Target, a serine protease from Bacillales: MNYFILSQDDRISNAVEPIGLAQVIKKELLTVERMEELEDIDRQFPVLNKHDNDYIDFIAKPIALLADPVKQLVEKYEPRLPIKPVILMEQAKLKQVLYWLIIPPQVACLSAQTEFHLDGTLKKLVIDEALAAPYTIFKIAGIKEDYLIVNIELAESILRRAFRGIRLLKVQTEGTWNATFSGTDCSISYN

Starting minibinder: MEEVLKKIKEAYEKKGGKMTKKEVKDLLKELLTEEQYDIVKDDGKNVGNSRDVVIQLIKQKFNQ

All structures and outcomes below came from comparing computed predictions, not from measurements.

## Step 1: Asn46→Tyr + Val53→Phe

Aromatic rings replaced Asn46 in the binder's third helix and Val53 in its fourth. Neither original residue had assignable contacts, because the starting design could not be placed reliably on the target. The binder bearing both replacements was predicted to far outperform the start, and it became the reference, the best design so far and the basis for further changes.

Tyr46 lay against target Lys71, Glu75, Ile83 and Trp100, hydrogen-bonding to Glu75. Phe53 rested on target Arg43, Pro85, Val86 and Ile87. The rings probably anchored the binder by burying nonpolar surface, though their contributions could not be separated.

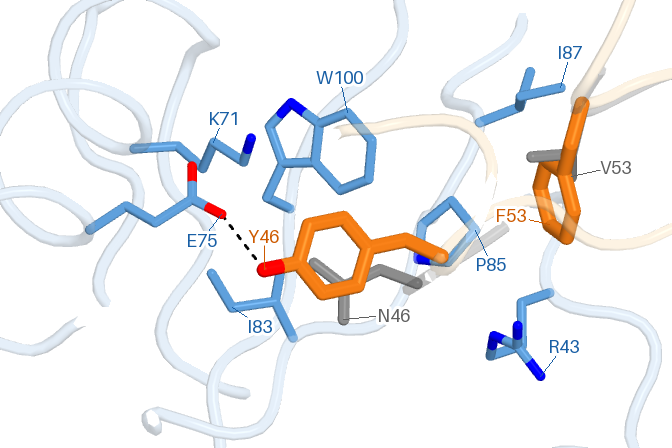
Asn46→Tyr + Val53→Phe, with old side chains gray, new ones orange, and target residues, including Glu75, Pro85 and Trp100, blue. Dashes in these pictures mark polar contacts in a single prediction; the discussion ignores those that don't recur across predictions.

## Step 2: Tyr46→Gly + Phe53→Leu

Tyr46 had reached target Glu75 and Trp100, while Phe53 covered the target strand from Pro85 to Ile87. With glycine and leucine there, predicted binding was sharply down against the reference. No dependable binding mode remained, consistent with at least one ring serving as an anchor. Glycine may also have destabilized the helix.

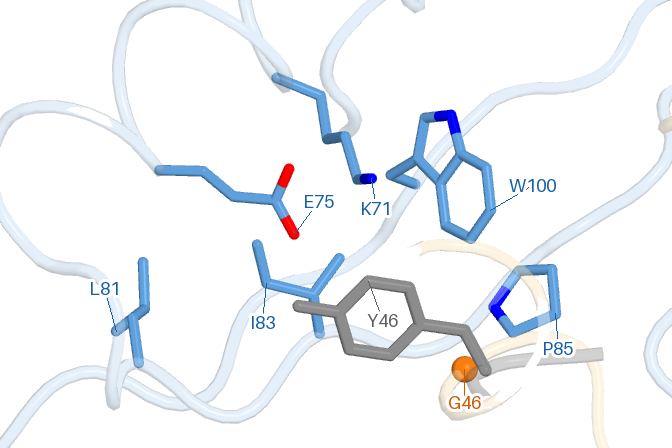
Tyr46→Gly beside target Lys71, Glu75, Ile83 and Trp100.

## Step 3: Tyr46→Arg + Ser50→Asn

The binder was altered at Tyr46, the hydrogen-bond partner of target Glu75, and at Ser50, a loop residue without lasting target contact. Its predicted grip tightened, and this variant became the reference.

Arg46 formed a salt bridge with target Glu75 and still lay against Ile83 and Trp100, while Asn50 only grazed target Gln44. Arginine's long stem and charged tip plausibly suited this mixed surface, despite the target's positive Lys71 nearby, but that replacement was not tested alone.

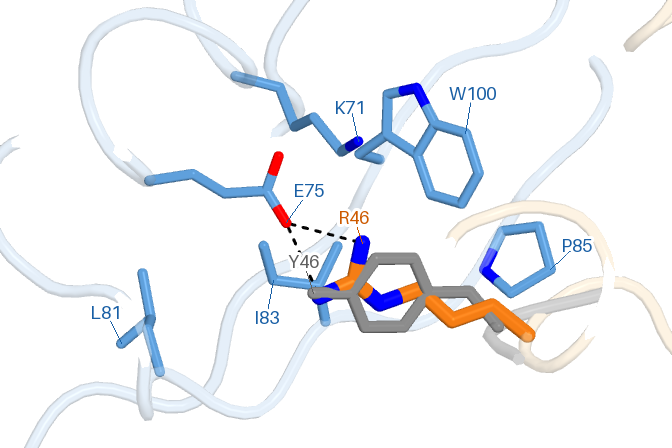
Tyr46→Arg among target Lys71, Glu75, Ile83 and Trp100.

## Step 4: Asn50→Met + Phe53→Gly

Asn50 had brushed target Gln44, whereas Phe53 touched target Arg43, Gln44, Pro85, Val86, Ile87 and Leu98. The binder bearing methionine and glycine was predicted to underperform the reference.

Gly53 scarcely reached target Ile87, and Met50 took over target Arg43, Pro85, Val86 and Ile87. A flexible side chain reaching from the loop was apparently an incomplete substitute for a ring held on a helix.

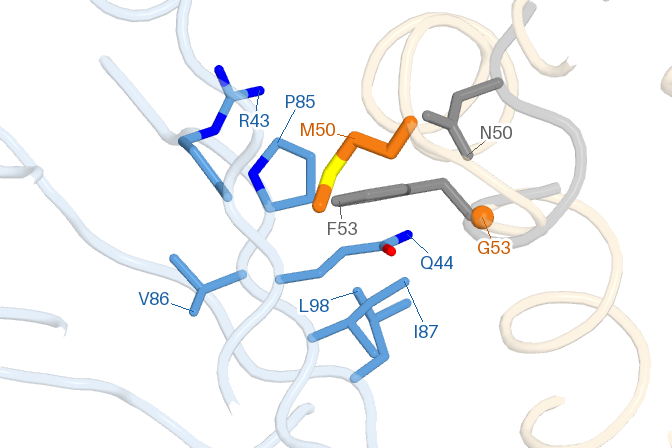
Asn50→Met + Phe53→Gly near target Arg43, Pro85, Val86 and Ile87.

## Step 5: Val47→Glu + Asn50→Tyr

Val47, in the third helix, had rested on target Pro85, with Asn50 at the fringe of the interface. Glutamate and tyrosine on the binder sent predicted binding far below the reference. The variant had no reliable placement. Burying a charge against proline may have been costly, or tyrosine may have crowded the loop.

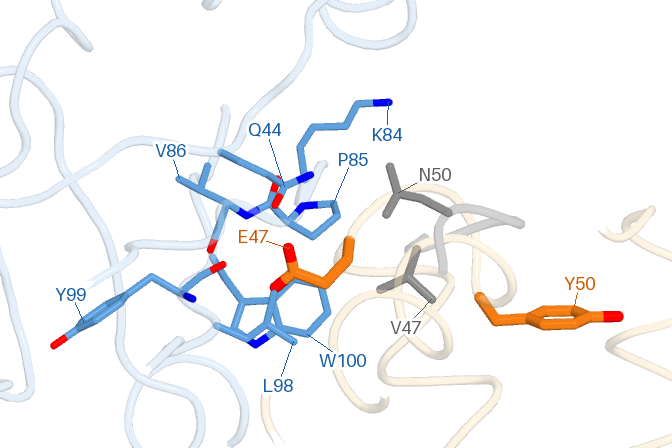
Val47→Glu + Asn50→Tyr, overlaid on the reference pose, near target Gln44, Pro85 and Trp100.

## Step 6: Asn50→Leu + Gln56→Tyr

The binder was changed at the peripheral Asn50 and at Gln56, a fourth-helix residue that touched target Gln96 and Leu98 and hydrogen-bonded to the Gln96 backbone. Its modelled grip loosened greatly, and its position became uncertain. A rigid ring perhaps fitted poorly where glutamine had met the target strand, although the loop leucine could also have contributed.

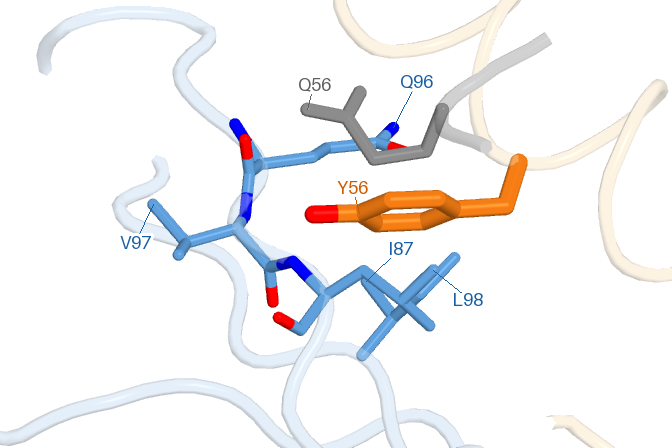
Gln56→Tyr, overlaid on the reference pose, beside target Ile87, Gln96 and Leu98.

## Step 7: Arg46→Val + Lys61→Met

Both original residues had made salt bridges to the target, Arg46 with Glu75 and Lys61, in the fourth helix, with Asp68. The binder bearing the uncharged pair was predicted to fall far short of the reference. It found no convincing pose, plausibly because neither side chain could pair with those acidic groups.

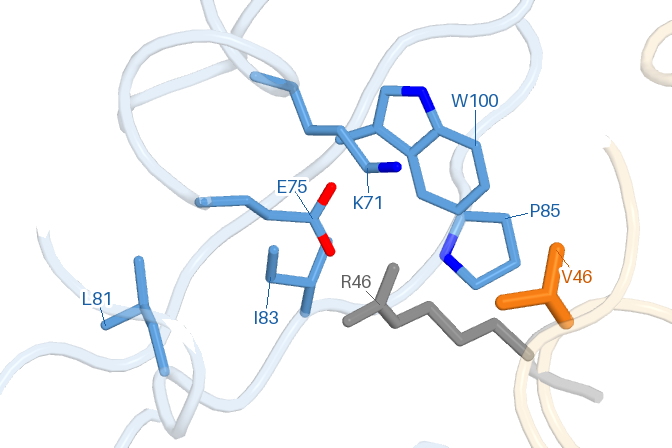
Arg46→Val, overlaid on the reference pose, near target Glu75, Ile83 and Trp100.

## Step 8: Leu57→Ile + Asn63→Lys

Leu57 had leaned from the fourth helix onto target Leu98, while Asn63, in the binder's tail, had no persistent contact. With these replacements, computed binding was down against the reference.

Ile57 touched target Trp100 instead of Leu98, and Lys63 stayed unengaged. Isoleucine branches closer to the backbone than leucine, which may have disturbed the fit, though an effect of the added charge was not excluded.

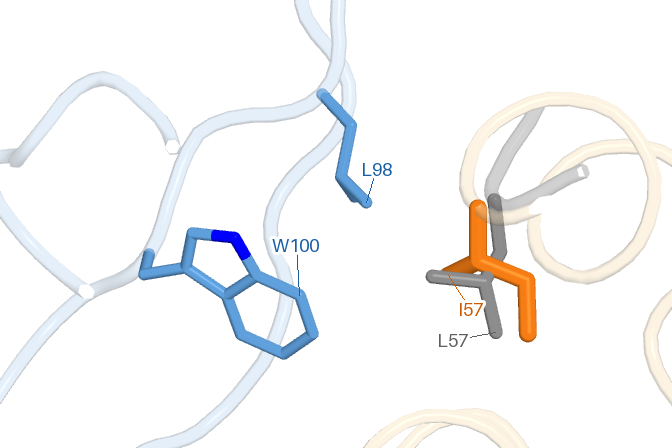
Leu57→Ile beside target Leu98 and Trp100.

## Step 9: Arg46→Glu + Asp52→Leu

The binder was altered at Arg46, paired with target Glu75, and at Asp52, which skimmed target Gln44, Ile87 and Gln96 from the fourth helix. Its predicted hold weakened.

Glu46 touched target Ile83 and bridged to Lys84, but sat near the target's negative Glu39. Leu52 settled on target Gln44 and Ile87, while Phe53 lost target Gln44 and Val86. The new interactions seemingly did not repay those surrendered.

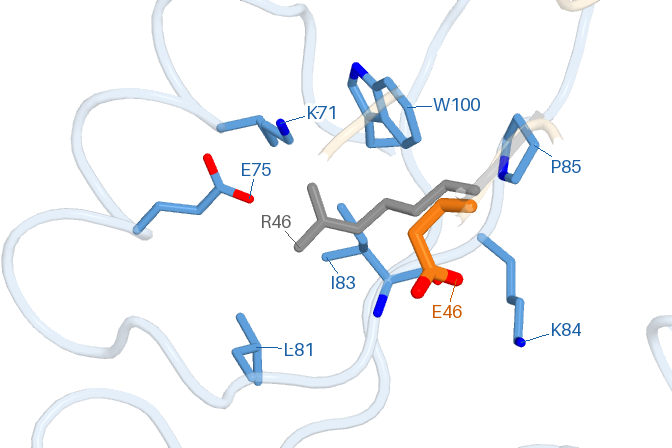
Arg46→Glu among target Glu75, Ile83, Lys84 and Trp100.

## Step 10: Phe53→Val + Gln56→Glu

Phe53 had spanned the patch around target Pro85, and Gln56 had bonded to the backbone of target Gln96. The binder bearing valine and glutamate was expected to underperform the reference.

Val53 reached only target Pro85 and Ile87. Glu56 touched target Ile87 and Gln96 without the hydrogen bond. Valine probably covered too little surface, and glutamate lacked the amide that lets glutamine donate a hydrogen bond.

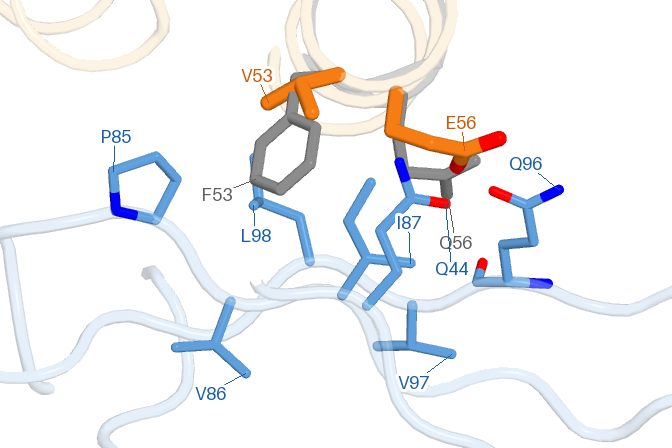
Phe53→Val + Gln56→Glu against target Pro85, Ile87, Gln96 and Leu98.

## Step 11: Arg46→Lys + Phe53→Tyr

Close chemical relatives replaced Arg46, which met target Glu75, Ile83 and Trp100, and Phe53, centred on the target's Pro85 strand. For this pair, predicted binding was lower than for the reference.

Lys46 kept the salt bridge but lost target Ile83. Tyr53 hydrogen-bonded to the backbone of target Arg43 but gave up Gln44, Val86 and Leu98. This suggested that close packing mattered beyond charge or an extra hydrogen bond.

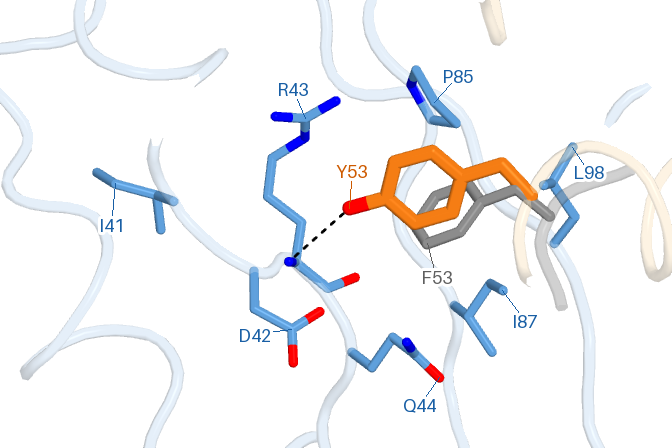
Phe53→Tyr near target Arg43, Gln44, Pro85 and Ile87.

## Step 12: Phe53→Trp + Gln56→Trp

The binder received tryptophans in place of Phe53 and Gln56, which sat a helical turn apart and both touched target Leu98. Its computed grip was thereby much loosened. No trustworthy complex emerged, possibly because two such bulky rings could not fit together against the target strands.

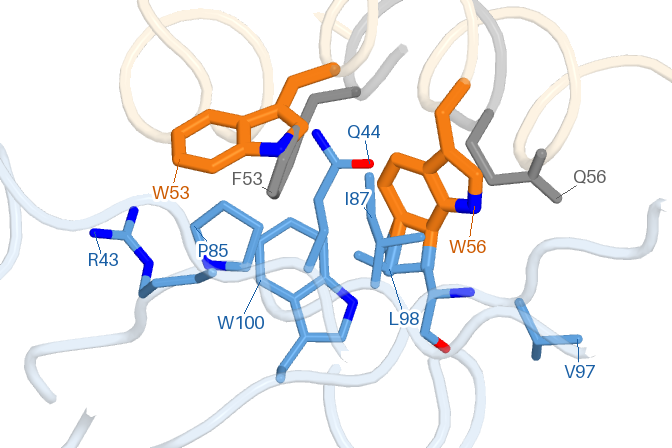
Phe53→Trp + Gln56→Trp, overlaid on the reference pose, near target Pro85, Ile87 and Leu98.

## Step 13: Asn50→Pro + Phe53→Ala

Asn50 had made only glancing contact with target Gln44, next to the broad footprint of binder Phe53. The binder bearing proline and alanine was predicted to trail the reference by a wide margin, and its placement was unresolved. Alanine presumably left the ring's patch uncovered, and proline was unlikely to fill in as methionine had in step 4.

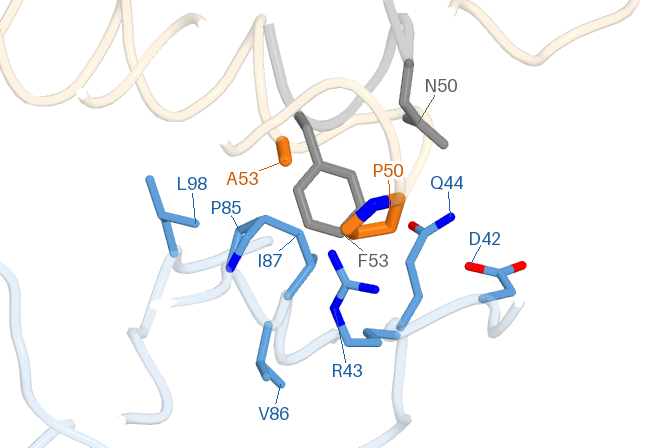
Asn50→Pro + Phe53→Ala, overlaid on the reference pose, near target Arg43, Gln44 and Pro85.

## Step 14: Arg46→Val + Gln60→His

Arg46 had bridged to target Glu75, while Gln60, in the fourth helix, lay on target Leu98 and hydrogen-bonded to its backbone. With valine and histidine, modelled binding was steeply down against the reference.

The binder adopted a different pose. Val46 moved to target Arg43, Gln44 and Pro85, and His60 occupied arginine's former site, hydrogen-bonding to target Lys71 and Glu75. Losing arginine may have permitted this less favorable arrangement.

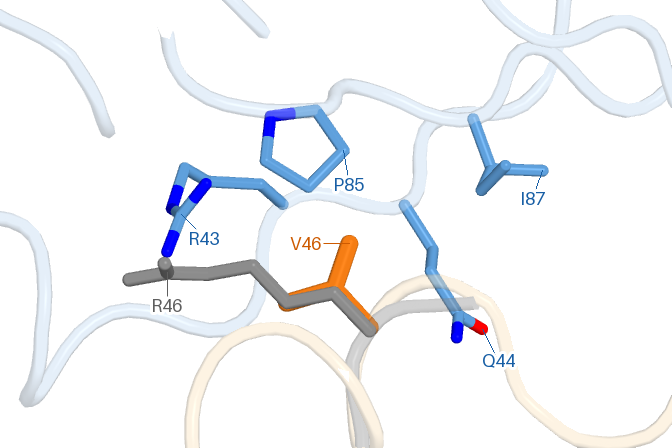
Arg46→Val, with the earlier binder overlaid on the new pose, near target Arg43, Gln44 and Pro85.

## Step 15: Asn50→Ser + Gln60→Ile

The binder was altered at Asn50, beside target Gln44, and at Gln60, bonded to the backbone of target Leu98. Its predicted grip tightened, and this variant became the reference.

Ser50 made no consistent contact, while Ile60 nestled against target Asp68, Leu98 and Trp100. Binder Gln56 traded target Leu98 for Ile87 and moved its hydrogen bond to the side chain of target Gln96. Added nonpolar burial likely outweighed the lost backbone bonds, although isoleucine was not tested separately.

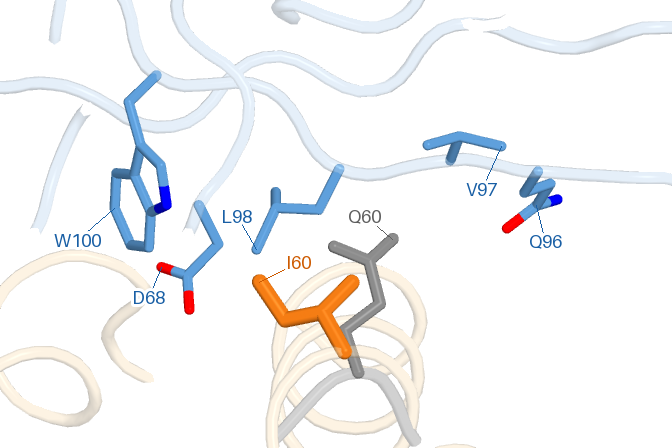
Gln60→Ile beside target Asp68, Leu98 and Trp100.

## Step 16: Arg46→Met + Gln56→Leu

Arg46 and Gln56 had each combined packing with a polar link, to target Glu75 and Gln96 respectively. The binder bearing nonpolar replacements was predicted to greatly underperform the reference.

Met46 touched target Lys71, Ile83 and Trp100, and Leu56 touched target Ile87 and Gln96, but both polar links vanished. Binder Phe53, Leu57 and Ile60 also lost contacts. Nonpolar packing alone appeared insufficient at one or both positions.

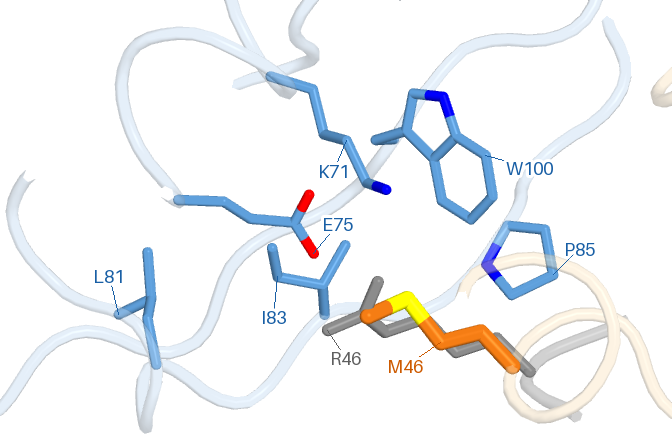
Arg46→Met among target Lys71, Glu75, Ile83 and Trp100.

## What the predictions favored

The best design was that of step 15, which carried Asn46→Arg + Val53→Phe + Gln60→Ile and was predicted to bind far better than the start.

Final sequence: MEEVLKKIKEAYEKKGGKMTKKEVKDLLKELLTEEQYDIVKDDGKRVGNSRDFVIQLIKIKFNQ

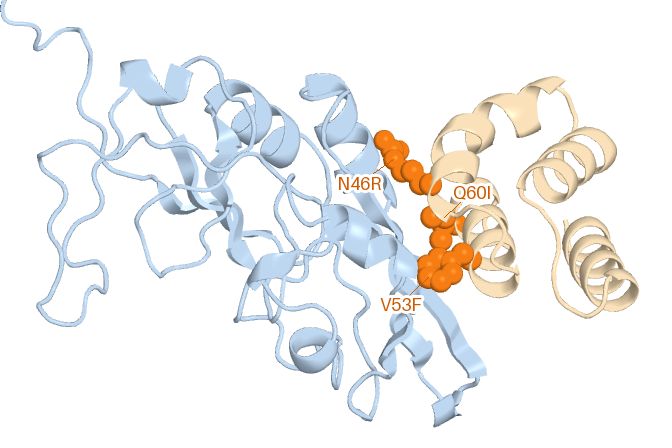
The final complex, with the target pale blue, the binder pale orange, and side chains differing from the start as orange spheres.

The predictions favored a nonpolar centre on the binder: Phe53 across target Pro85 to Ile87, Val47 on Pro85, Leu57 on Leu98, and Ile60 against Leu98 and Trp100. Around it they favored side chains that both packed and made polar bonds, notably binder Arg46 with target Glu75 and binder Gln56 with target Gln96. Binder Lys61 and the never-varied Asp43 added salt bridges to target Asp68 and Lys71 respectively.

Because replacements came in pairs, single-position lessons remained inferences. With that caution, the predictions argued against shrinking or enlarging binder Phe53, placing small, purely nonpolar or acidic residues at 46, adding negative charge at 47, branching near the backbone at 57, and exchanging the amide at 56 for an acid, a leucine or a bulky ring.